The target was an FeS cluster biogenesis domain-containing protein from Alicyclobacillus.

Target sequence: MMMMLLTERCSHQLSKVQLAKDSYIRLSAEYEGGGCGCSVAVQMKVDERISEDECSVANGISFLMDKHSQAVLGDSVFELDFKDHLGYVLKTPNETLAYGIRLEQ

Starting nanobody binder, numbered sequentially: EVQLVESGGGLVQAGGSLRLSCAASGSVSSINTMGWYRQAPGKQRVVVASISSGLSTDYSNSVKGRFTISRDNAKNTVYLQMNSLKPEDTAVYYCWLWQFSGSWYWGQGTQVTVSS

Structure prediction before any mutation:
């Protein structure tokens, strides 16, 4: 389950992207490294929805997350932000999950 | 600064209803999202529902069809109508507010207890 919040900076950055008709933004997550306390790698990609996707709409933009990525990230409210020197940043109320994220088309 | 005050919790029999309210005061931005988390005894906090200042809503799967979130933008107040309550809904319910700039605020919580 996914609930997306886009900051003003993130919304502005995404408004510059020309999305094809019926396109979504997929958030994908994997555990990185080989052990306890490993970081999470997050990717953003323009993609199509499949039947198993969780979908959330924020500021008129539709976001997808498959079951694997939802298991990695957990059930939460997710903030997507953008910073000029860091790219996209994904946070929960408790922590920053990933930064340096780029939108892949 | 933003302050959040929850009310409306209590004890109710299974199958019953409760309505929670949460009023925000202070420097609340015009673009914000309010919502609810809950925490059952011995469990982690989990998301329940959210509503944007533009009235777009989202619900966890465990409450869809039973709970309805709404808000009064003039009062910066969010409501959670909880119907068909189950013992599994027993938790402390926390109001939260997120501002478009990226700031988060939390209430003190209100207890909801559903007896079988």

All structures and effects on binding described here were computed rather than measured.

## Trial 1

Asp58→Glu in CDR2 and Gln99→Asn in CDR3 strengthened the modelled interaction, and this variant became the parent sequence. Binder residue 58 lay against target Met3 before and after, while residue 99 made no steady contact in either form. The longer glutamate may fit the methionine better, but the contacts did not explain the gain.

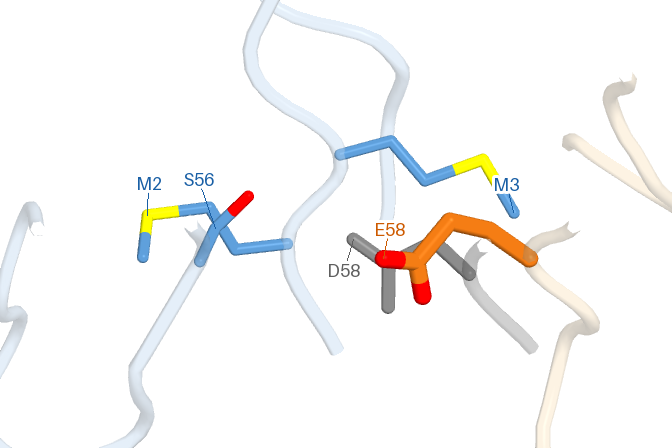
Asp58→Glu is shown with the old side chain in gray, the new one in orange, and target Met2, Met3 and Ser56 in blue. The close-ups each come from a single predicted structure, whose polar contacts are dashed; the text counts only contacts that most of the models share.

## Trial 2

With Phe100→Tyr and Trp104→His, both in CDR3, the design ranked far lower than the parent sequence. Phe100 had touched target Leu6, Thr7, Glu8 and Ser11, with a backbone-to-backbone hydrogen bond to Glu8. Trp104 had covered target Leu5, Val77 and Pro93 and hydrogen-bonded to Glu79. The variant could not be placed reliably, so the effects of the added hydroxyl and the smaller ring remained unclear.

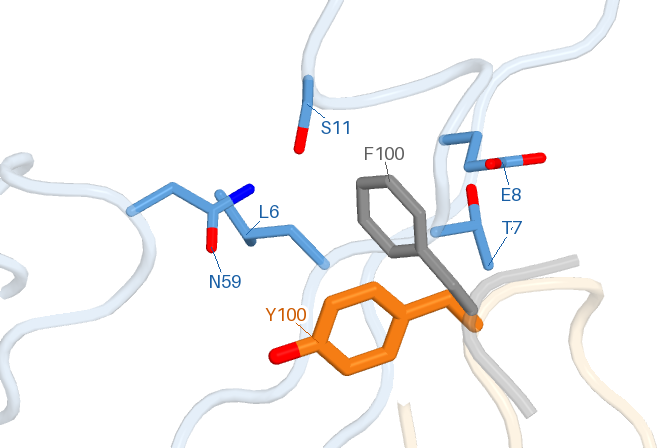
Phe100→Tyr appears beside target Leu6, Thr7, Glu8 and Ser11.

## Trial 3

Thr33→Val in CDR1 and Tyr59→Phe in CDR2 were predicted to destabilize the complex. Both changes removed a hydroxyl. Valine still met target Leu5, while residue 59 kept a glancing contact with target Met1 but lost that with Met3. Binder Tyr37 also left target Pro93, suggesting a small shift across the interface.

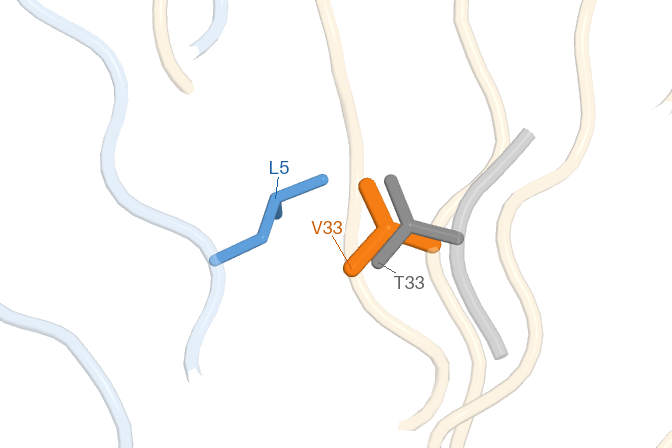
Thr33→Val is drawn with target Leu5.

## Trial 4

The modelled interaction became much weaker with Glu58→Asp and Trp104→Phe. No dependable binding geometry emerged. The first change shortened the side chain on target Met3, and the second removed the indole nitrogen that could donate a hydrogen bond to target Glu79. Neither could be blamed alone.

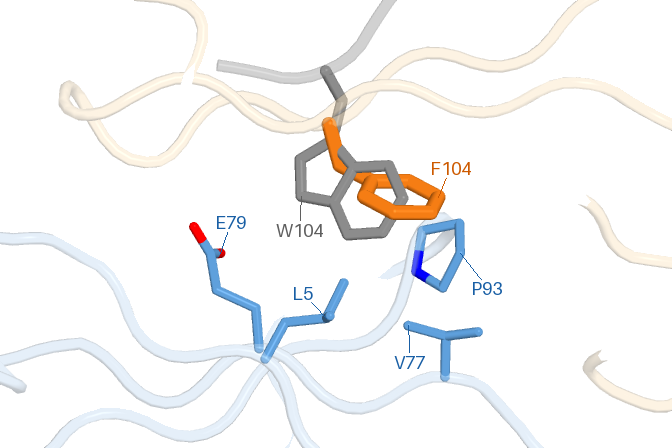
Trp104→Phe is shown among target Leu5, Val77, Glu79 and Pro93.

## Trial 5

Glu58→Asp, Tyr59→His and Phe100→Asn together ranked far lower. The two CDR2 positions kept their contacts, but Asn100 lost both the phenyl ring's packing and the backbone bond to target Glu8. Binder Trp104 also lost its bond to target Glu79. New contacts elsewhere, including a hydrogen bond from binder Asn61 to target Glu54, apparently could not offset a loosened CDR3.

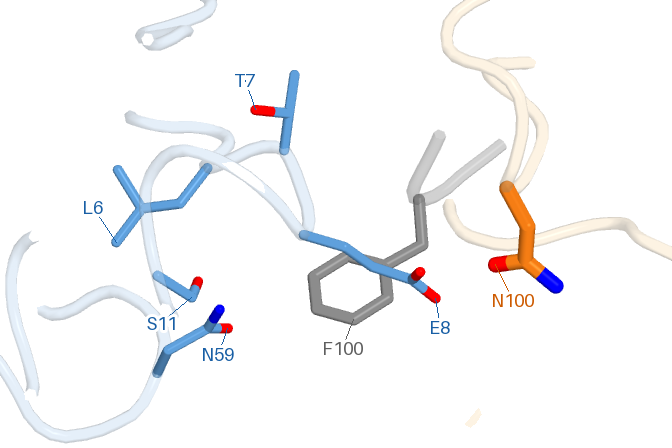
Phe100→Asn appears with target Leu6, Thr7, Glu8 and Ser11.

## Trial 6

Combining Glu58→Pro with Gly102→Ser in CDR3 was predicted to destabilize the complex greatly. Proline stayed on target Met3. Where glycine had only grazed target Thr7 and Glu79, serine hydrogen-bonded to Glu79, although binder Phe100 lost contact with target Thr7. These contacts hardly explained so large a drop; both changes restrict the backbone and may have strained it.

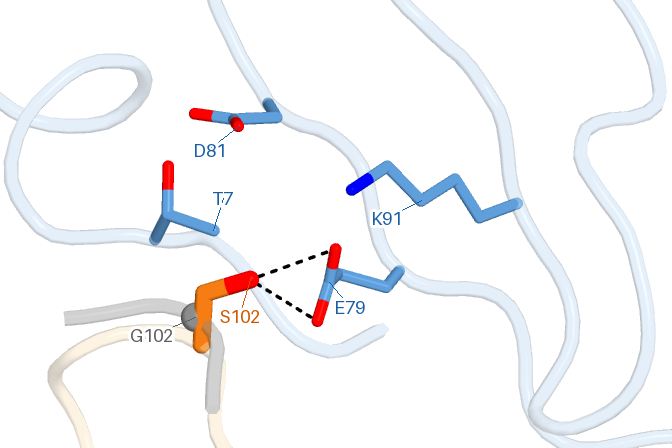
Gly102→Ser is drawn near target Thr7, Glu79, Asp81 and Lys91.

## Trial 7

Gly102→Arg and Trp104→Met made the modelled interaction much weaker. The binder's position became uncertain. A long, charged side chain may have crowded the loop near target Thr7, and methionine could not reproduce tryptophan's flat surface over target Leu5, Val77 and Pro93.

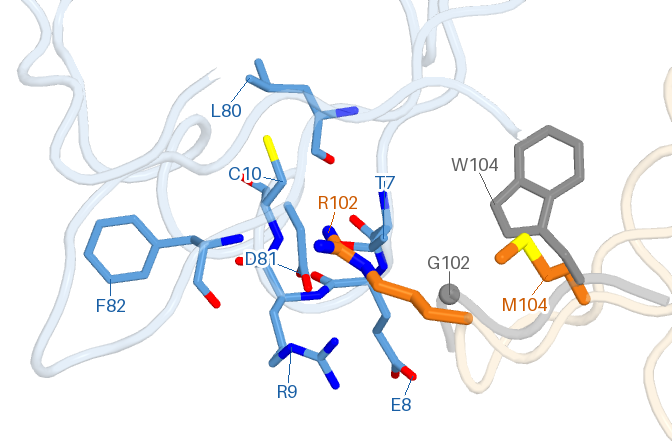
Trp104→Met and Gly102→Arg are overlaid on the parent's pose near target Thr7, Glu8, Arg9 and Asp81.

## Trial 8

A variant carrying Glu58→Leu, Tyr59→His and Phe100→Arg ranked about level with the parent sequence and was not carried forward. Leucine maintained the contact with target Met3, and histidine brushed Met1. Arg100 gave up packing against target Leu6 and Thr7, but kept the backbone bond and packing with Glu8 and hydrogen-bonded to Ser11. This suggested that position 100 could do without an aromatic ring.

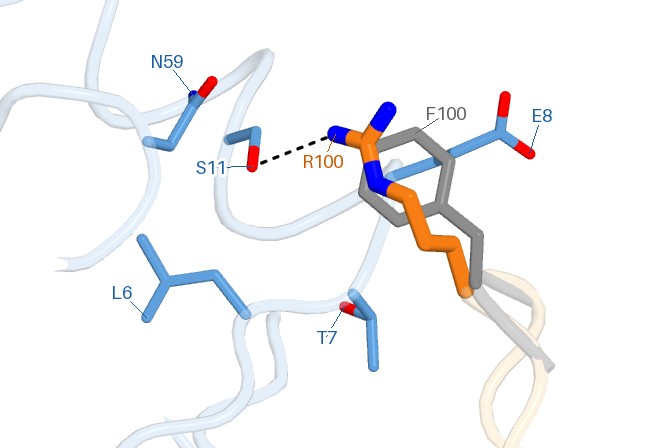
Phe100→Arg is shown beside target Leu6, Thr7, Glu8 and Ser11.

## Trial 9

Strong destabilization was predicted for Phe100→Gly with Trp104→Ser. Glycine preserved the backbone bond to target Glu8 but none of the ring's packing, and Ser104 had no lasting contact. Binder Trp96 picked up target Leu5 and Pro93, yet removing two large side chains probably cost too much buried surface.

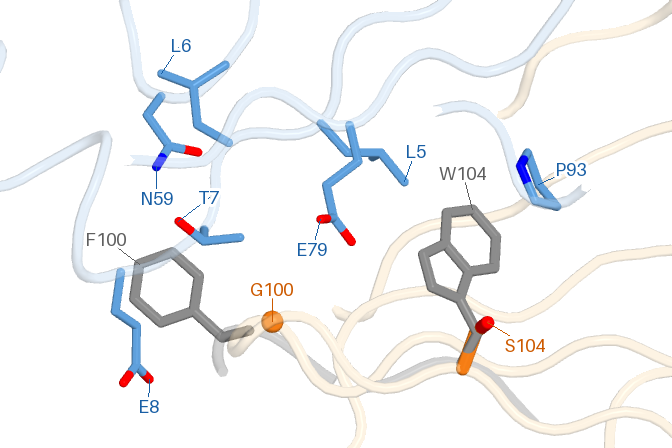
Phe100→Gly and Trp104→Ser appear with target Leu5, Glu8, Glu79 and Pro93.

## Trial 10

Tyr59→His and Trp96→Gln ranked far lower. The model gave no trustworthy arrangement of the complex. Trp96, at the base of CDR3, had rested on target Val77, a nonpolar partner poorly suited to glutamine. Since His59 had been tolerated in trial 8, losing the tryptophan was the likelier cause, though it was not tested alone.

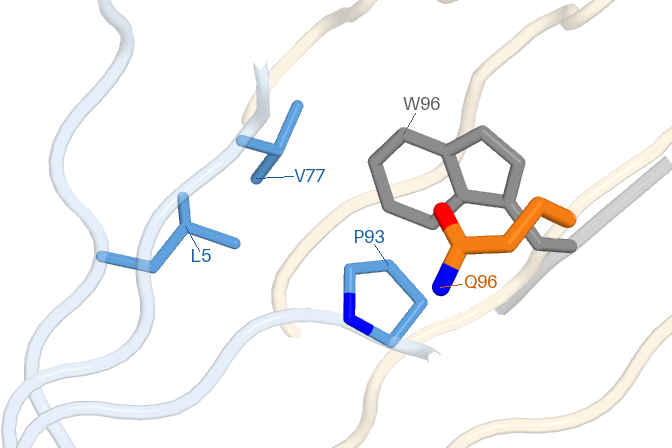
Trp96→Gln is drawn with target Leu5, Val77 and Pro93.

## Trial 11

Two CDR1 changes, Val28→Ile and Thr33→Gly, were predicted to stabilize the complex, and both entered the parent sequence. Residue 28 had no steady contact before or after, and glycine gave up threonine's packing against target Leu5. Meanwhile, binder Val47 gained target Asp75, and binder Glu58 gained target Met1. Removing the side chain at 33 may have let the target settle more closely.

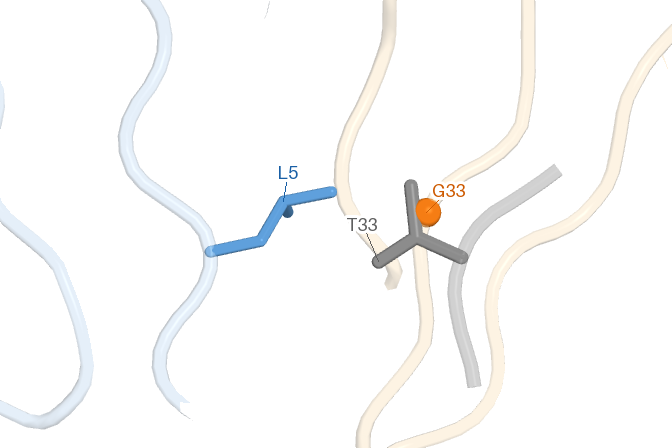
Thr33→Gly is shown next to target Leu5.

## Trial 12

The modelled interaction grew stronger with Gly54→Ser in CDR2 and Ser101→Asp and Trp104→Phe in CDR3, and all three were kept. Residue 54 still made no steady contact. Ser101 had only skimmed target Thr7 and Arg9, whereas Asp101 formed a backbone hydrogen bond with Arg9, whose positive charge may also suit aspartate.

Phe104 retained target Pro93 but released Leu5 and Val77. Binder Asn32 now met target Leu5 and bonded to the Leu6 backbone, and binder Ser52 reached target Met3, while binder Trp98 and Phe100 lost some packing. The interface seemed to have rearranged, which may explain why Phe104 was acceptable here despite trial 4.

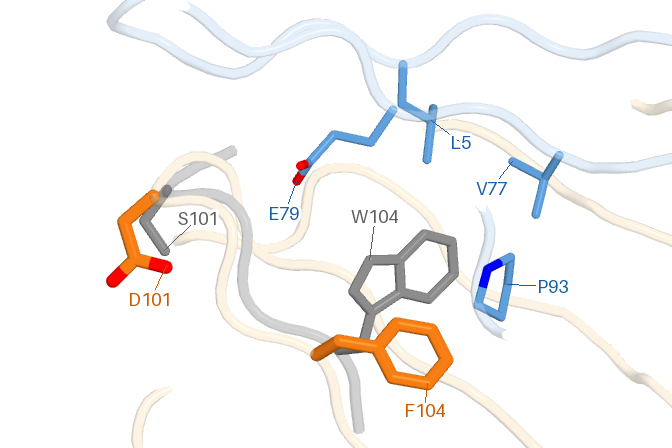
Trp104→Phe and Ser101→Asp appear with target Leu5, Val77, Glu79 and Pro93.

## Trial 13

Asn32→His in CDR1 and Phe104→His ranked far below the new parent sequence. No reliable complex was obtained. Histidine at 32 may have been unable to copy asparagine's bond to the target Leu6 backbone, while at 104 it offered target Pro93 a more polar ring.

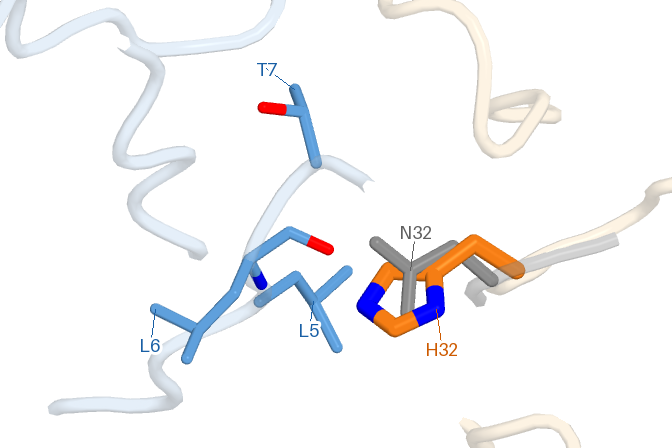
Asn32→His is drawn beside target Leu5, Leu6 and Thr7.

## Trial 14

Gly33→Leu, Phe100→His and Phe104→Tyr sharply weakened the modelled interaction. The new contacts could not be established. Leucine added bulk where glycine just reached target Leu5, so crowding was plausible. The ring changes could also have disturbed the backbone bond to target Glu8 or the packing against Pro93.

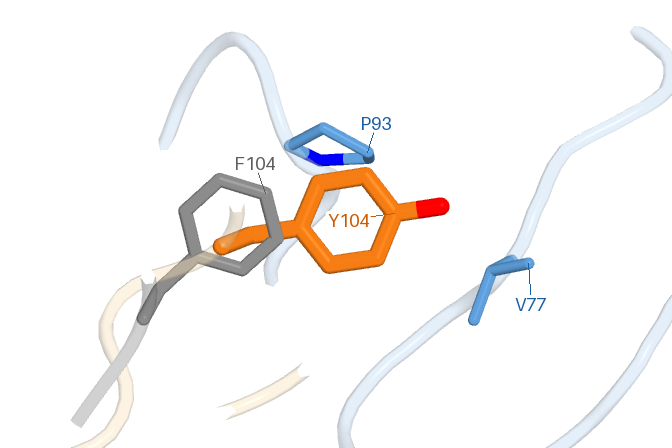
Phe104→Tyr is shown with target Val77 and Pro93.

## Trial 15

Together, Gly33→Ile and the CDR2 changes Thr57→Ile and Tyr59→Met were predicted to destabilize the complex severely. The original residues had lightly touched target Leu5, Met3 and Met1, respectively, and the variant had no well-defined placement. With so little direct contact to lose, bulk at 33 or altered loop shape seemed the likelier cause.

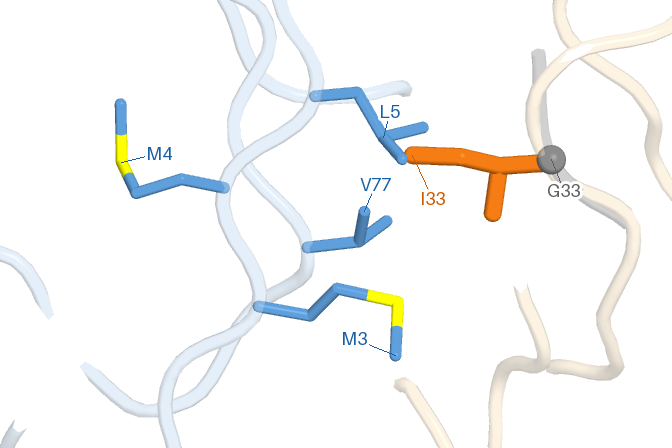
Gly33→Ile is overlaid on the parent's pose beside target Met3, Met4, Leu5 and Val77.

## Trial 16

With Tyr59→Trp and Phe104→Ile, the design ranked lower. The larger ring at 59 still only grazed target Met1, and isoleucine remained on target Pro93. Among other shifts, binder Trp96 exchanged target Leu5 for Pro93. A flat phenyl ring may cover proline better than a branched side chain does, though the two changes were not separated.

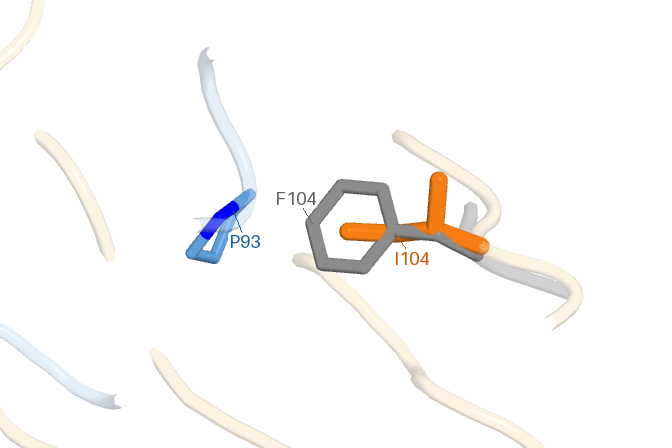
Phe104→Ile appears next to target Pro93.

## Trial 17

A much weaker modelled interaction followed Ile31→Asn and Gly33→Tyr in CDR1. The binder could not be positioned with confidence. Ile31 had made no steady target contact but might have supported the loop, and tyrosine probably needed more room than was available beside target Leu5.

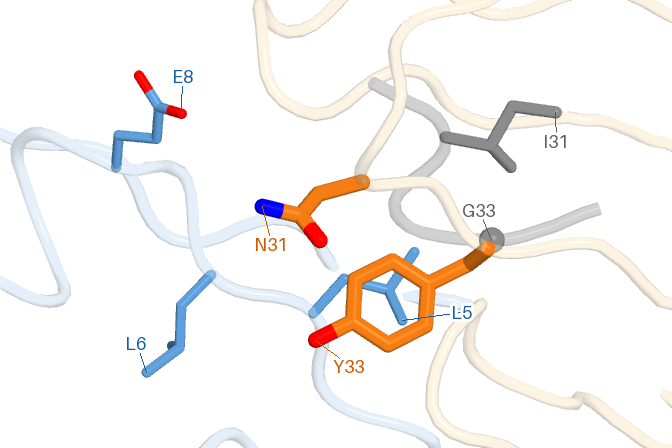
Gly33→Tyr and Ile31→Asn are drawn with target Leu5, Leu6 and Glu8.

## Trial 18

Asn32→Val with Trp98→Lys in CDR3 ranked far lower. The resulting geometry was uncertain. Trp98 had spanned target Leu5, Glu79, Lys91, Thr92 and Pro93 and hydrogen-bonded to Glu79. Lysine could in principle pair with that glutamate but lacks the broad ring, and valine's side chain cannot bond to the target Leu6 backbone. Either loss could have been costly.

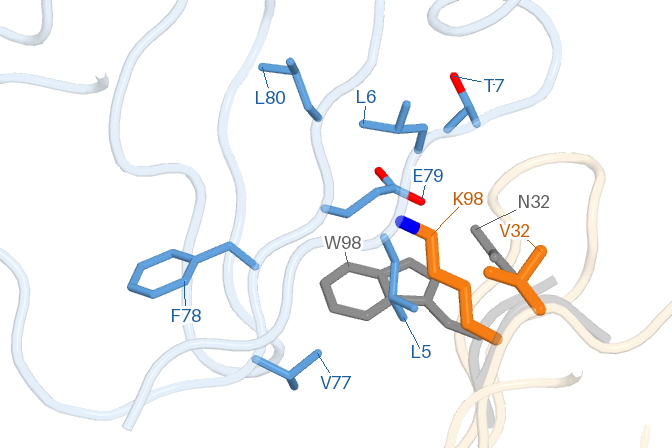
Trp98→Lys and Asn32→Val are overlaid on the parent's pose near target Leu5, Leu6, Val77 and Glu79.

## Trial 19

Glu58→Asp and Phe100→Tyr were predicted to destabilize the complex greatly. Asp58 kept target Met3 and gained a hydrogen bond to Ser56, but lost Met1. Tyr100 lay against target Thr7 and Glu8 without the backbone bond to Glu8. Binder Arg45 also lost its bond to target Asn94, while binder Tyr37 gained one to the target Val77 backbone, suggesting a shifted and less favorable fit.

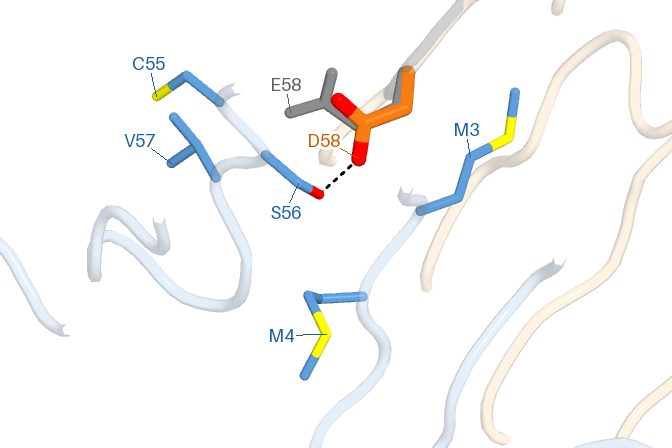
Glu58→Asp is shown with the parent binder overlaid on the new pose, near target Met3, Met4 and Ser56.

## What the predictions favor

The best design came from trial 12 and ranked far higher than the start. It carried Val28→Ile, Thr33→Gly, Gly54→Ser, Asp58→Glu, Gln99→Asn, Ser101→Asp and Trp104→Phe, and its interface was predicted with confidence.

Final sequence: EVQLVESGGGLVQAGGSLRLSCAASGSISSINGMGWYRQAPGKQRVVVASISSSLSTEYSNSVKGRFTISRDNAKNTVYLQMNSLKPEDTAVYYCWLWNFDGSFYWGQGTQVTVSS

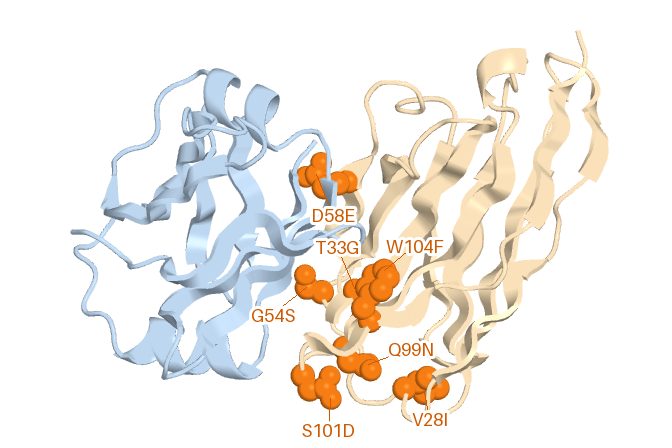
The final complex is shown with the target in pale blue, the binder in pale orange and the changed side chains as orange spheres.

Every trial combined changes, so preferences at single positions remain inferences. The predictions favored an aromatic core of binder Trp96, Trp98, Phe104, Tyr37 and Trp106 over target Leu5, Val77 and Pro93, with Trp98 also bonding to target Glu79. Around it, they favored a hydrogen-bonding asparagine at binder position 32, glycine at 33, and a side chain at 58 long enough to meet target Met1 and Met3, as glutamate did. Phenylalanine or arginine at binder position 100 supported the backbone bond to target Glu8, and binder Asp101 suited target Arg9.

The predictions argued against bulk at binder position 33, a return to aspartate at 58, replacing either tryptophan at 96 or 98, small residues or tyrosine at 100, side chains at 102, and polar or nonaromatic replacements at 104. A new hydrogen bond was not in itself a sign of stronger predicted binding.